# Reshaping a nanobody against a Pvc16 N-terminal domain

A threonine at the end of a helix anchors one side of this site, where the starting nanobody's CDR2 gathers around it. The target is a Pvc16 N-terminal domain-containing protein from the Bacteroidota/Chlorobiota group.

Target sequence: MIYQAVSFLAEQLNHYLKTTDGNSTLASNFTQLRNVAHLTDDEIKNLNNILVTLVNVSEEFTMKNNPNYVRQGDNINYQNAPMYLNLYVLFSSCINTSYEKSLIYLSQIVEFFQGKNTFTKQNSPTTKTGMGDFRLHLDIYSPTFEQANYLWSTLGGKQFPYVLYRVRLVEIQRENVTETRGIIKQVELREKLS

Starting nanobody: QVQLVESGGGLVQAGGSLRLSCAASGFTSRIPLVYWYRQAPGKEREWVAAINLRSGGTEYADSVKGRFTISRDNAKNTVYLQMNSLKPEDTAVYYCYVYRGGEYWGQGTQVTVSA

This is the structural model for those sequences.
């Protein structure tokens, strides 16, 4: 679930970047999952990548009261409540050879998620990592300077150009059985409507 | 509002060519990507190609690389899919797609490739 979600976002971003000016030759791993805290000094010298790091996870239960069971005639069917996760995903633009390029890529990351902030299996290009039955919604998270200092201190003390997103993950549960187990209803995040 | 209209579908012999068009209206924005998808009967919808309207950069699914070309005419607000060397497995309804504050799909155009 968490791995598939973060890996899916990295693949979607990489696909977008490859369609952007002069970027058609970017490797499939140009945007990659990497824990920035585990970078060695030698790796940092050779970085030419967008690194995707999960820096926090929190759980949020639905605000709606969804019953754990539904009565149908003489039977009781049990349902699982939908799960909402907040994934705090850090996108680091680590281009050792050019600070200018690092800032250009950073702008392209923001442009991508500003233009597309909701992801499902159905609305996304083919990926190498299969997206599960979930919906992702991204909001930019703007840390204060103090919060950024704490974050980068825990990541090894060397700050890269970065953006941080709060990724709301909603697990979409399909109805497959209606007998002795409850029908699991999908609770989807709706996109902001104009 | 975004509206998408596909055209150019039809029946063609294997090895033949077709050009699909996606005419778009209501684009006012910073959405750079237009996609082509296809769906054969009884199968899941699959991505085919994408174009960045700002840069002209393109990406293709592996199954169509070298045979299909996506292009744009910004003056006409139209995106094209040139399909060459068509195979029977390319038979599907072809959709153009844009995400801009919501999902926007065209109605689809049928492409049928006979053996």
């Amino acid at each position: 679930m968490i791995y598939q979600a973060v890996s899916f976002l990295a693949e979607q971003l990489n696909h977008y970047l490859k369609t952007t000016d002069g970027n058609s030759t970017l490797a499939s791993n140009f945007t990659q999952l990497r824990n920035v805290a585990h970078l060695t000094d030698d790796e940092i010298k050779n970085l030419n990548n967008i690194l995707v790091t999960l820096v926090n996870v929190s759980e949020e239960f639905t605000m709606k009261n969804n019953p754990n069971y539904v009565r149908q005639g003489d039977n009781i069917n049990y349902q699982n409540a939908p799960m909402y996760l907040n994934l705090y995903v850090l996108f680091s633009s680590c281009i050792n050879t050019s600070y200018e390029k690092s800032l250009i890529y950073l702008s392209q990351i923001v442009e991508f998620f500003q233009g597309k902030n909701t992801f499902t299996k159905q609305n996304s290009p083919t990926t190498k990592t299969g997206m599960g039955d979930f919906r992702l919604h991204l909001d930019i998270y703007s840390p204060t300077f103090e919060q950024a200092n704490y974050l980068w201190s825990t990541l090894g003390g060397k700050q890269f150009p970065y953006v941080l997103y709060r990724v709301r993950l909603v697990e979409i549960q399909r109805e497959n059985v209606t007998e002795t187990r409850g029908i699991i209803k999908q609770v989807e995040l709706r996109e902001k409507l104009s | 509002q975004v509206q998408l209209v596909e055209s150019g579908g039809g029946l063609v012999q294997a090895g033949g060519s077709l050009r699909l068009s996606c005419a778009a209206s209501g684009f006012t924005s910073r959405i750079p990507l237009v996609y082509w998808y296809r769906q054969a009967p009884g199968k899941e919808r699959e991505w085919v190609a994408a174009i960045n309207l700002r840069s002209g950069g393109t990406e293709y699914a592996d199954s169509v690389k070298g045979r299909f070309t996506i292009s744009r005419d910004n003056a006409k607000n139209t995106v094209y899919l040139q399909m060459n060397s068509l195979k029977p497995e390319d038979t599907a309804v072809y959709y153009c797609y844009v995400y801009r504050g919501g999902e926007y799909w065209g109605q689809g155009t049928q492409v049928t490739v006979s053996a």

All structures and outcomes here are computed predictions, not measurements. Residues are numbered sequentially along each chain, without an antibody numbering scheme. Each candidate is compared with the parent sequence, the best design up to that point.

## p.Leu33Asn

The binder's Leu33, in CDR1, rests against target Tyr16 and Phe112. Is p.Leu33Asn predicted to improve binding, or is it a liability?

It is a severe predicted liability, and the candidate has no reliable bound arrangement. A polar amide is probably a poor substitute for leucine beside aromatic rings.

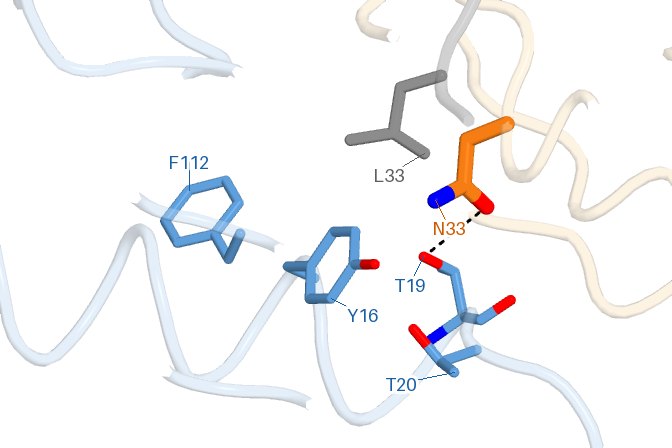
The p.Leu33Asn replacement near Tyr16 and Phe112, with the old side chain gray, the new one orange and target residues blue. Here and below, any dashes link polar atoms that lie close in one sampled model; the text follows the consensus of the predictions, so the two can differ.

## p.Ser55Ala

In CDR2, Ser55 hydrogen-bonds to the backbone of target Thr19 and touches Thr20. Is the p.Ser55Ala candidate predicted to strengthen or weaken binding?

It is predicted to strengthen it, and becomes the parent sequence. Ala55 gives up the hydrogen bond but lies against target Thr20 and Asp21. A close fit may be worth more here than a hydroxyl, which must shed water to bind.

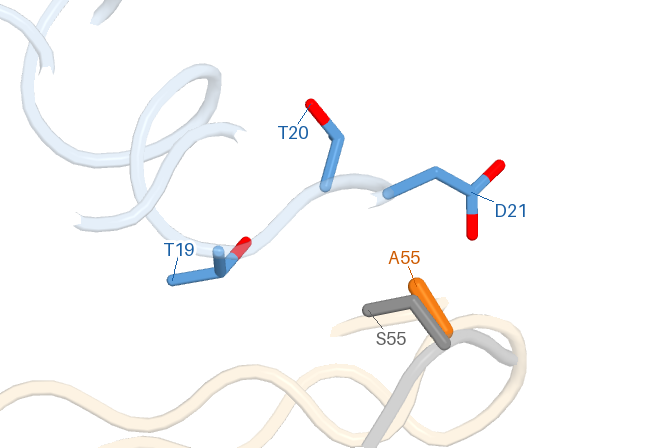
The p.Ser55Ala replacement beside target Thr19, Thr20 and Asp21.

## p.Leu33Pro

Binder Leu33 now contacts target Tyr16 and Thr19. How would predicted binding shift with p.Leu33Pro?

It would likely weaken sharply, and no convincing complex emerges. Proline is nonpolar, but it is shorter and constrains the backbone. Like asparagine, it probably cannot reproduce leucine's hydrophobic fit against Tyr16.

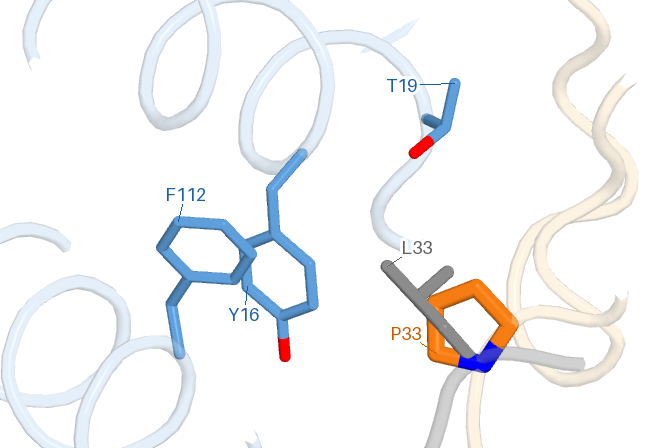
The p.Leu33Pro replacement near target Tyr16, Thr19 and Phe112.

## p.Asn52Lys

Asn52, in CDR2, touches target Thr19 and hydrogen-bonds to it. True or false: with p.Asn52Lys, the nanobody is predicted to bind less well than the parent sequence?

True, and by a wide margin, with its placement on the target left uncertain. A long, charged lysine may not fit where a compact amide meets the threonine.

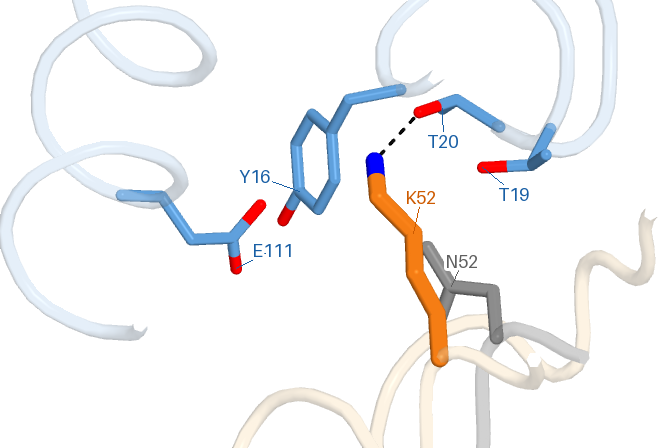
The p.Asn52Lys replacement near target Tyr16, Thr19, Thr20 and Glu111.

## p.Tyr97Thr

The binder's Tyr97, in CDR3, leans on target Asn123. If we make p.Tyr97Thr, do we lose predicted affinity?

No, predicted affinity stays about level, and the parent sequence is retained. Thr97 makes no lasting contact with the target, which suggests that the ring's contact is dispensable in this sequence.

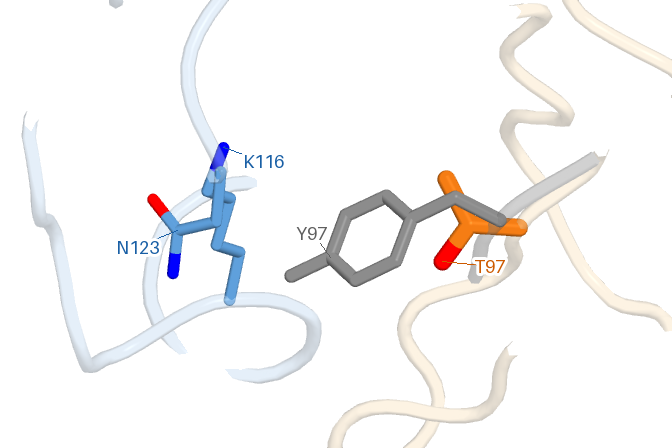
The p.Tyr97Thr replacement near target Lys116 and Asn123.

## p.Glu59His

Glu59, in CDR2, lies along target His15, Lys18 and Thr19, and forms a salt bridge with Lys18. Does p.Glu59His help modelled binding, or is it a liability?

It is a major liability in the model. His59 reaches only His15. A mostly uncharged imidazole cannot replace a carboxylate opposite lysine, so the missing salt bridge and reduced contact probably account for the drop.

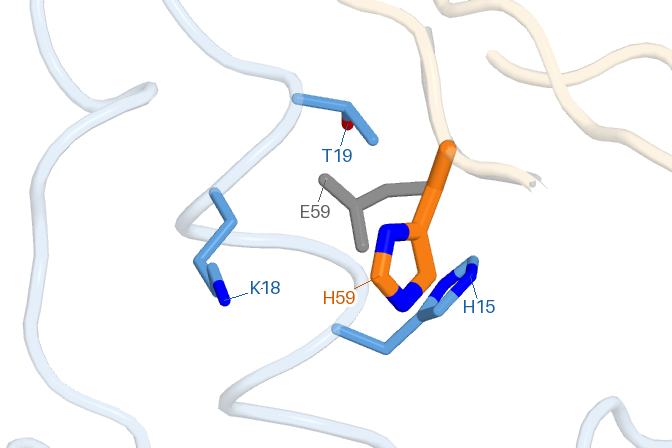
The p.Glu59His replacement beside target His15, Lys18 and Thr19.

## p.Tyr35Phe

Binder Tyr35, in CDR1, sits against target Pro125. Is p.Tyr35Phe predicted to strengthen or weaken binding?

It is predicted to weaken it greatly, leaving no dependable docking. Only a hydroxyl is removed, so polarity may matter here, although the tyrosine's contacts show no hydrogen bond to the target that would explain the loss.

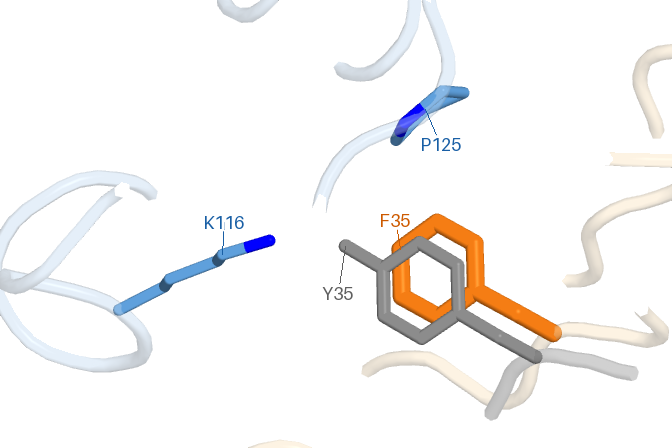
The p.Tyr35Phe replacement near target Lys116 and Pro125.

## p.Tyr35Ala

The parent sequence still has Tyr35 against target Pro125. How would modelled binding change if the nanobody took on p.Tyr35Ala?

It would probably fall steeply, and again the complex cannot be placed reliably. Phenylalanine and alanine differ greatly in size, but both lack a polar group, which may be their shared shortcoming.

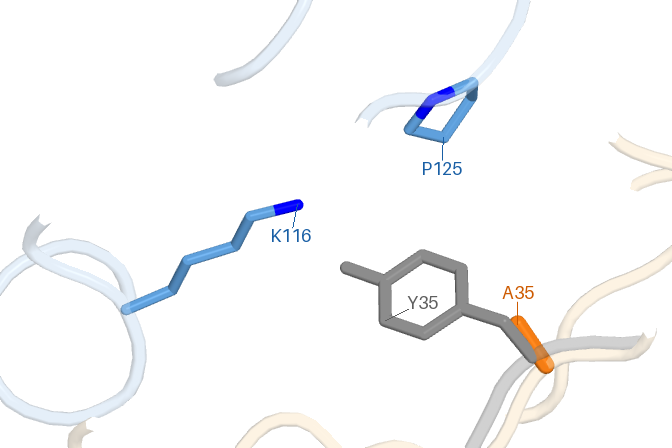
The p.Tyr35Ala candidate laid onto the earlier design's pose, near target Lys116 and Pro125.

## p.Pro32Leu

Pro32, in CDR1, only grazes target Tyr16. True or false: p.Pro32Leu leaves predicted binding weaker than that of the parent sequence?

False; predicted binding improves, and the replacement is carried forward. Leu32 settles against target Tyr16 and Glu111. Its longer nonpolar side chain probably covers surface that proline cannot reach.

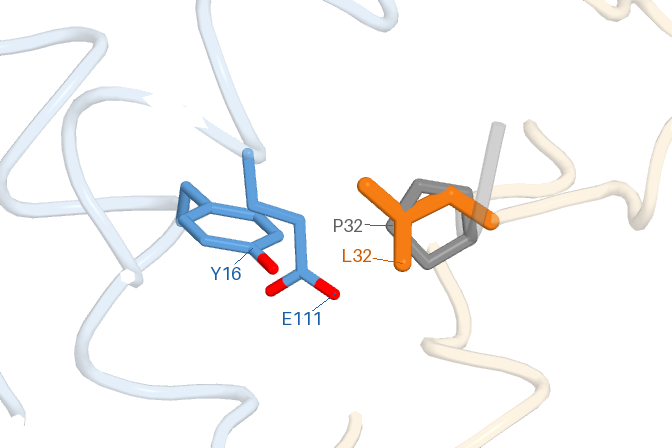
The p.Pro32Leu replacement beside target Tyr16 and Glu111.

## p.Tyr35Asp

With Leu32 in place, binder Tyr35 still touches target Pro125. If we make p.Tyr35Asp, does predicted affinity drop?

No, predicted affinity rises, and this candidate becomes the parent sequence. Asp35 has no persistent target contact, so the contacts do not explain the gain. A preference for polarity would fit all the residues tried here, and target Lys116 might attract a carboxylate from a distance. Both ideas are inferences, and only aspartate is tested alongside Leu32.

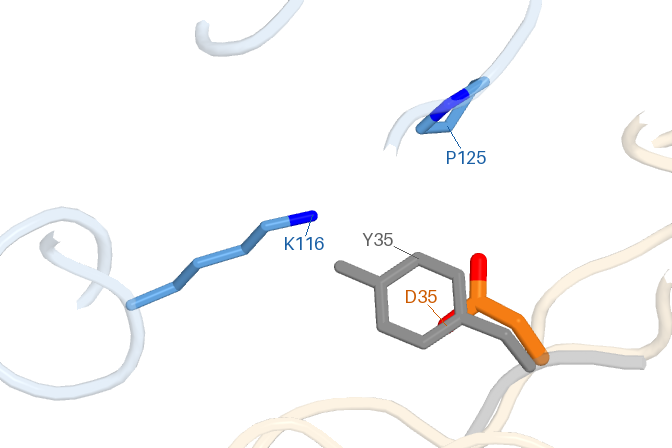
The p.Tyr35Asp replacement near target Lys116 and Pro125.

## p.Gly57Asn/p.Thr58Trp

In CDR2, Gly57 forms a backbone-to-backbone hydrogen bond with target Thr19, which Thr58 just brushes. Is p.Gly57Asn/p.Thr58Trp expected to improve binding, or is it a liability?

It is a large predicted liability. Asn57 touches Thr19 and hydrogen-bonds to the backbone of target Thr20, but the original backbone pairing is gone. Trp58 hardly reaches Thr19. Losing glycine's flexibility or adding a bulky indole could disturb the loop, and this candidate cannot separate the two effects.

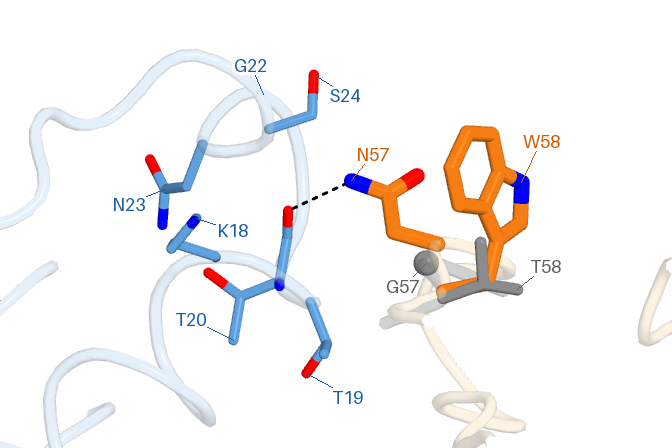
The p.Gly57Asn/p.Thr58Trp replacements near target Lys18, Thr19 and Thr20.

## p.Thr58Ala/p.Glu103Asp

Binder Thr58 makes glancing contact with target Thr19, while Glu103, in CDR3, lies against target Asn123 and hydrogen-bonds to it. Is p.Thr58Ala/p.Glu103Asp predicted to strengthen or weaken binding?

It is predicted to strengthen it, and both replacements enter the parent sequence. Ala58 makes no sustained target contact. Asp103 keeps the hydrogen bond without otherwise resting on Asn123, and binder Tyr97 loses a hydrogen bond to that residue. A shorter acid may hold its bond with less freedom to lose, but the contacts offer no clear explanation, and neither replacement can take the credit alone.

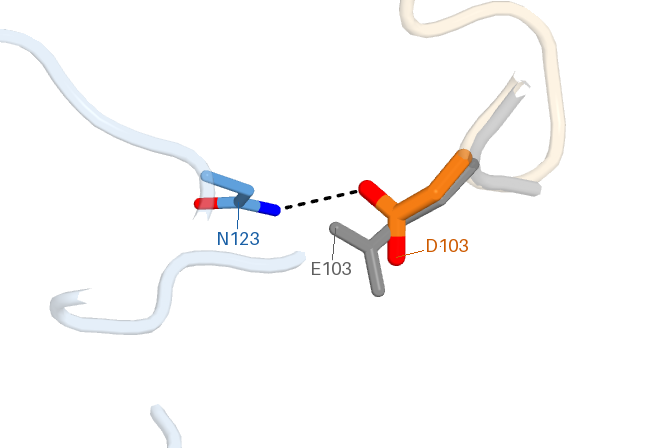
The p.Glu103Asp replacement beside target Asn123.

## p.Leu32Val/p.Tyr97Trp

Binder Leu32 meets target Tyr16 and Glu111, and Tyr97 meets target Asn123. How would predicted binding respond to p.Leu32Val/p.Tyr97Trp?

It would likely weaken a great deal, with no trustworthy bound structure. Valine may fall short of the surface leucine covers, or tryptophan may crowd the Asn123 loop. Either or both could be responsible.

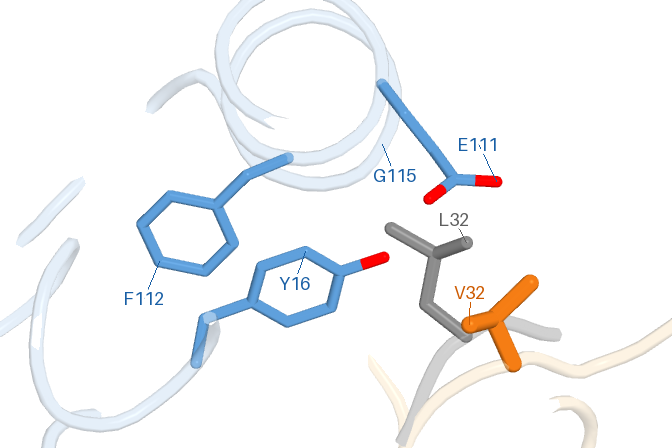
The p.Leu32Val replacement, with the candidate laid onto the earlier design's pose, near target Tyr16, Glu111 and Phe112.

## p.Arg30Lys

Arg30, in CDR1, has no consistent contact with the target. True or false: with p.Arg30Lys, the nanobody is expected to bind less well than the parent sequence?

False; predicted binding is about as good, and the parent sequence stands. Lys30 also stays clear of the target. Exchanging one positive side chain for another probably matters little at the edge of the interface.

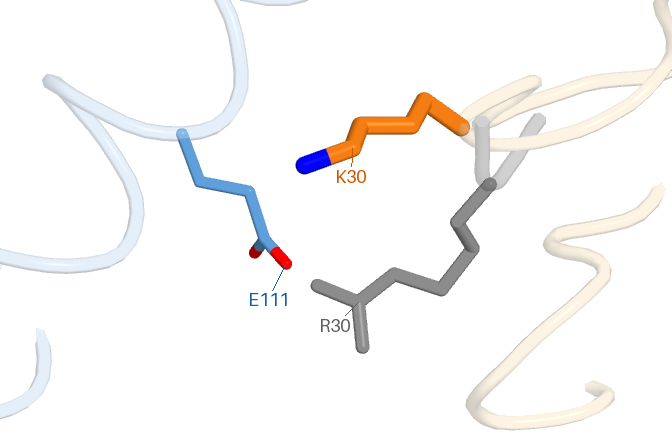
The p.Arg30Lys replacement, shown with target Glu111.

## p.Tyr97Ile

Binder Tyr97 still rests on target Asn123. If we make p.Tyr97Ile, do we give up predicted affinity?

Yes, predicted affinity falls markedly. Ile97 has no stable target contact, and its neighbors rearrange. Binder Tyr99 loses its hydrogen bonds to target Asn117 and Thr118, along with its packing against Thr118, and bonds to the Asn123 backbone instead. Binder Tyr37 now touches Asn123, and binder Gly101 pairs backbones with target Gly115.

Displacing Tyr99 is a plausible cause. Losing the ring's contact is not enough to explain the result, since threonine loses it too and is neutral. Threonine's polarity may matter, or the difference may lie in the earlier parent sequence in which it is tested.

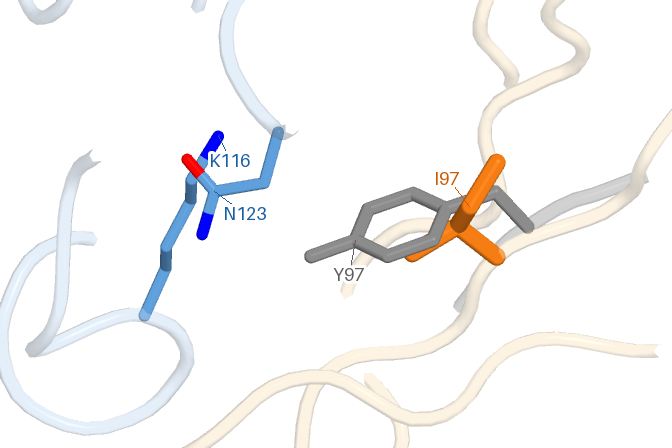
The p.Tyr97Ile replacement near target Lys116 and Asn123.

## The resulting design

The best design carries p.Pro32Leu/p.Tyr35Asp/p.Ser55Ala/p.Thr58Ala/p.Glu103Asp. It is predicted to bind far better than the starting nanobody, and its interface is modelled with confidence.

Final nanobody: QVQLVESGGGLVQAGGSLRLSCAASGFTSRILLVDWYRQAPGKEREWVAAINLRAGGAEYADSVKGRFTISRDNAKNTVYLQMNSLKPEDTAVYYCYVYRGGDYWGQGTQVTVSA

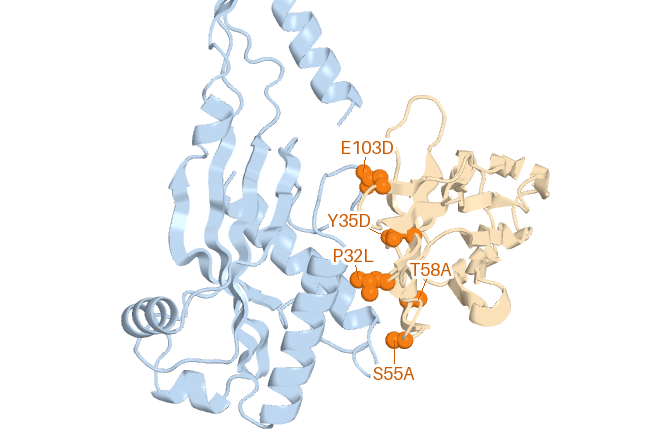
The whole final complex, with the target pale blue, the binder pale orange and side chains that differ from the start as orange spheres.

## What this target wants from a binder

Against target Tyr16, the predictions favor hydrophobic side chains with enough reach: leucine at binder positions 32 and 33. Around target Thr19 and Thr20, they favor a compact CDR2, with Asn52 hydrogen-bonding, Ala55 fitting closely and Gly57 pairing backbones. They also favor an acid at binder position 59, opposite target Lys18.

On the target's loop, the favored design has binder Tyr99 bonded to Asn117 and Thr118, and binder Asp103 bonded to Asn123, with Tyr97 alongside. Aspartate is preferred at binder position 35, for reasons that remain unclear. Other modelled contacts are never tested by replacement: binder Arg54 forms salt bridges with target Asp21 and Glu111, framework Trp47 meets target His15 and Pro125, and framework Tyr37 bonds to the backbone of target Asn123 and Ser124.

In the binder, the predictions argue against asparagine or proline at 33, phenylalanine or alanine at 35, lysine at 52, histidine at 59 and isoleucine at 97. They also disfavor Asn57 with Trp58 and Val32 with Trp97, though only as pairs.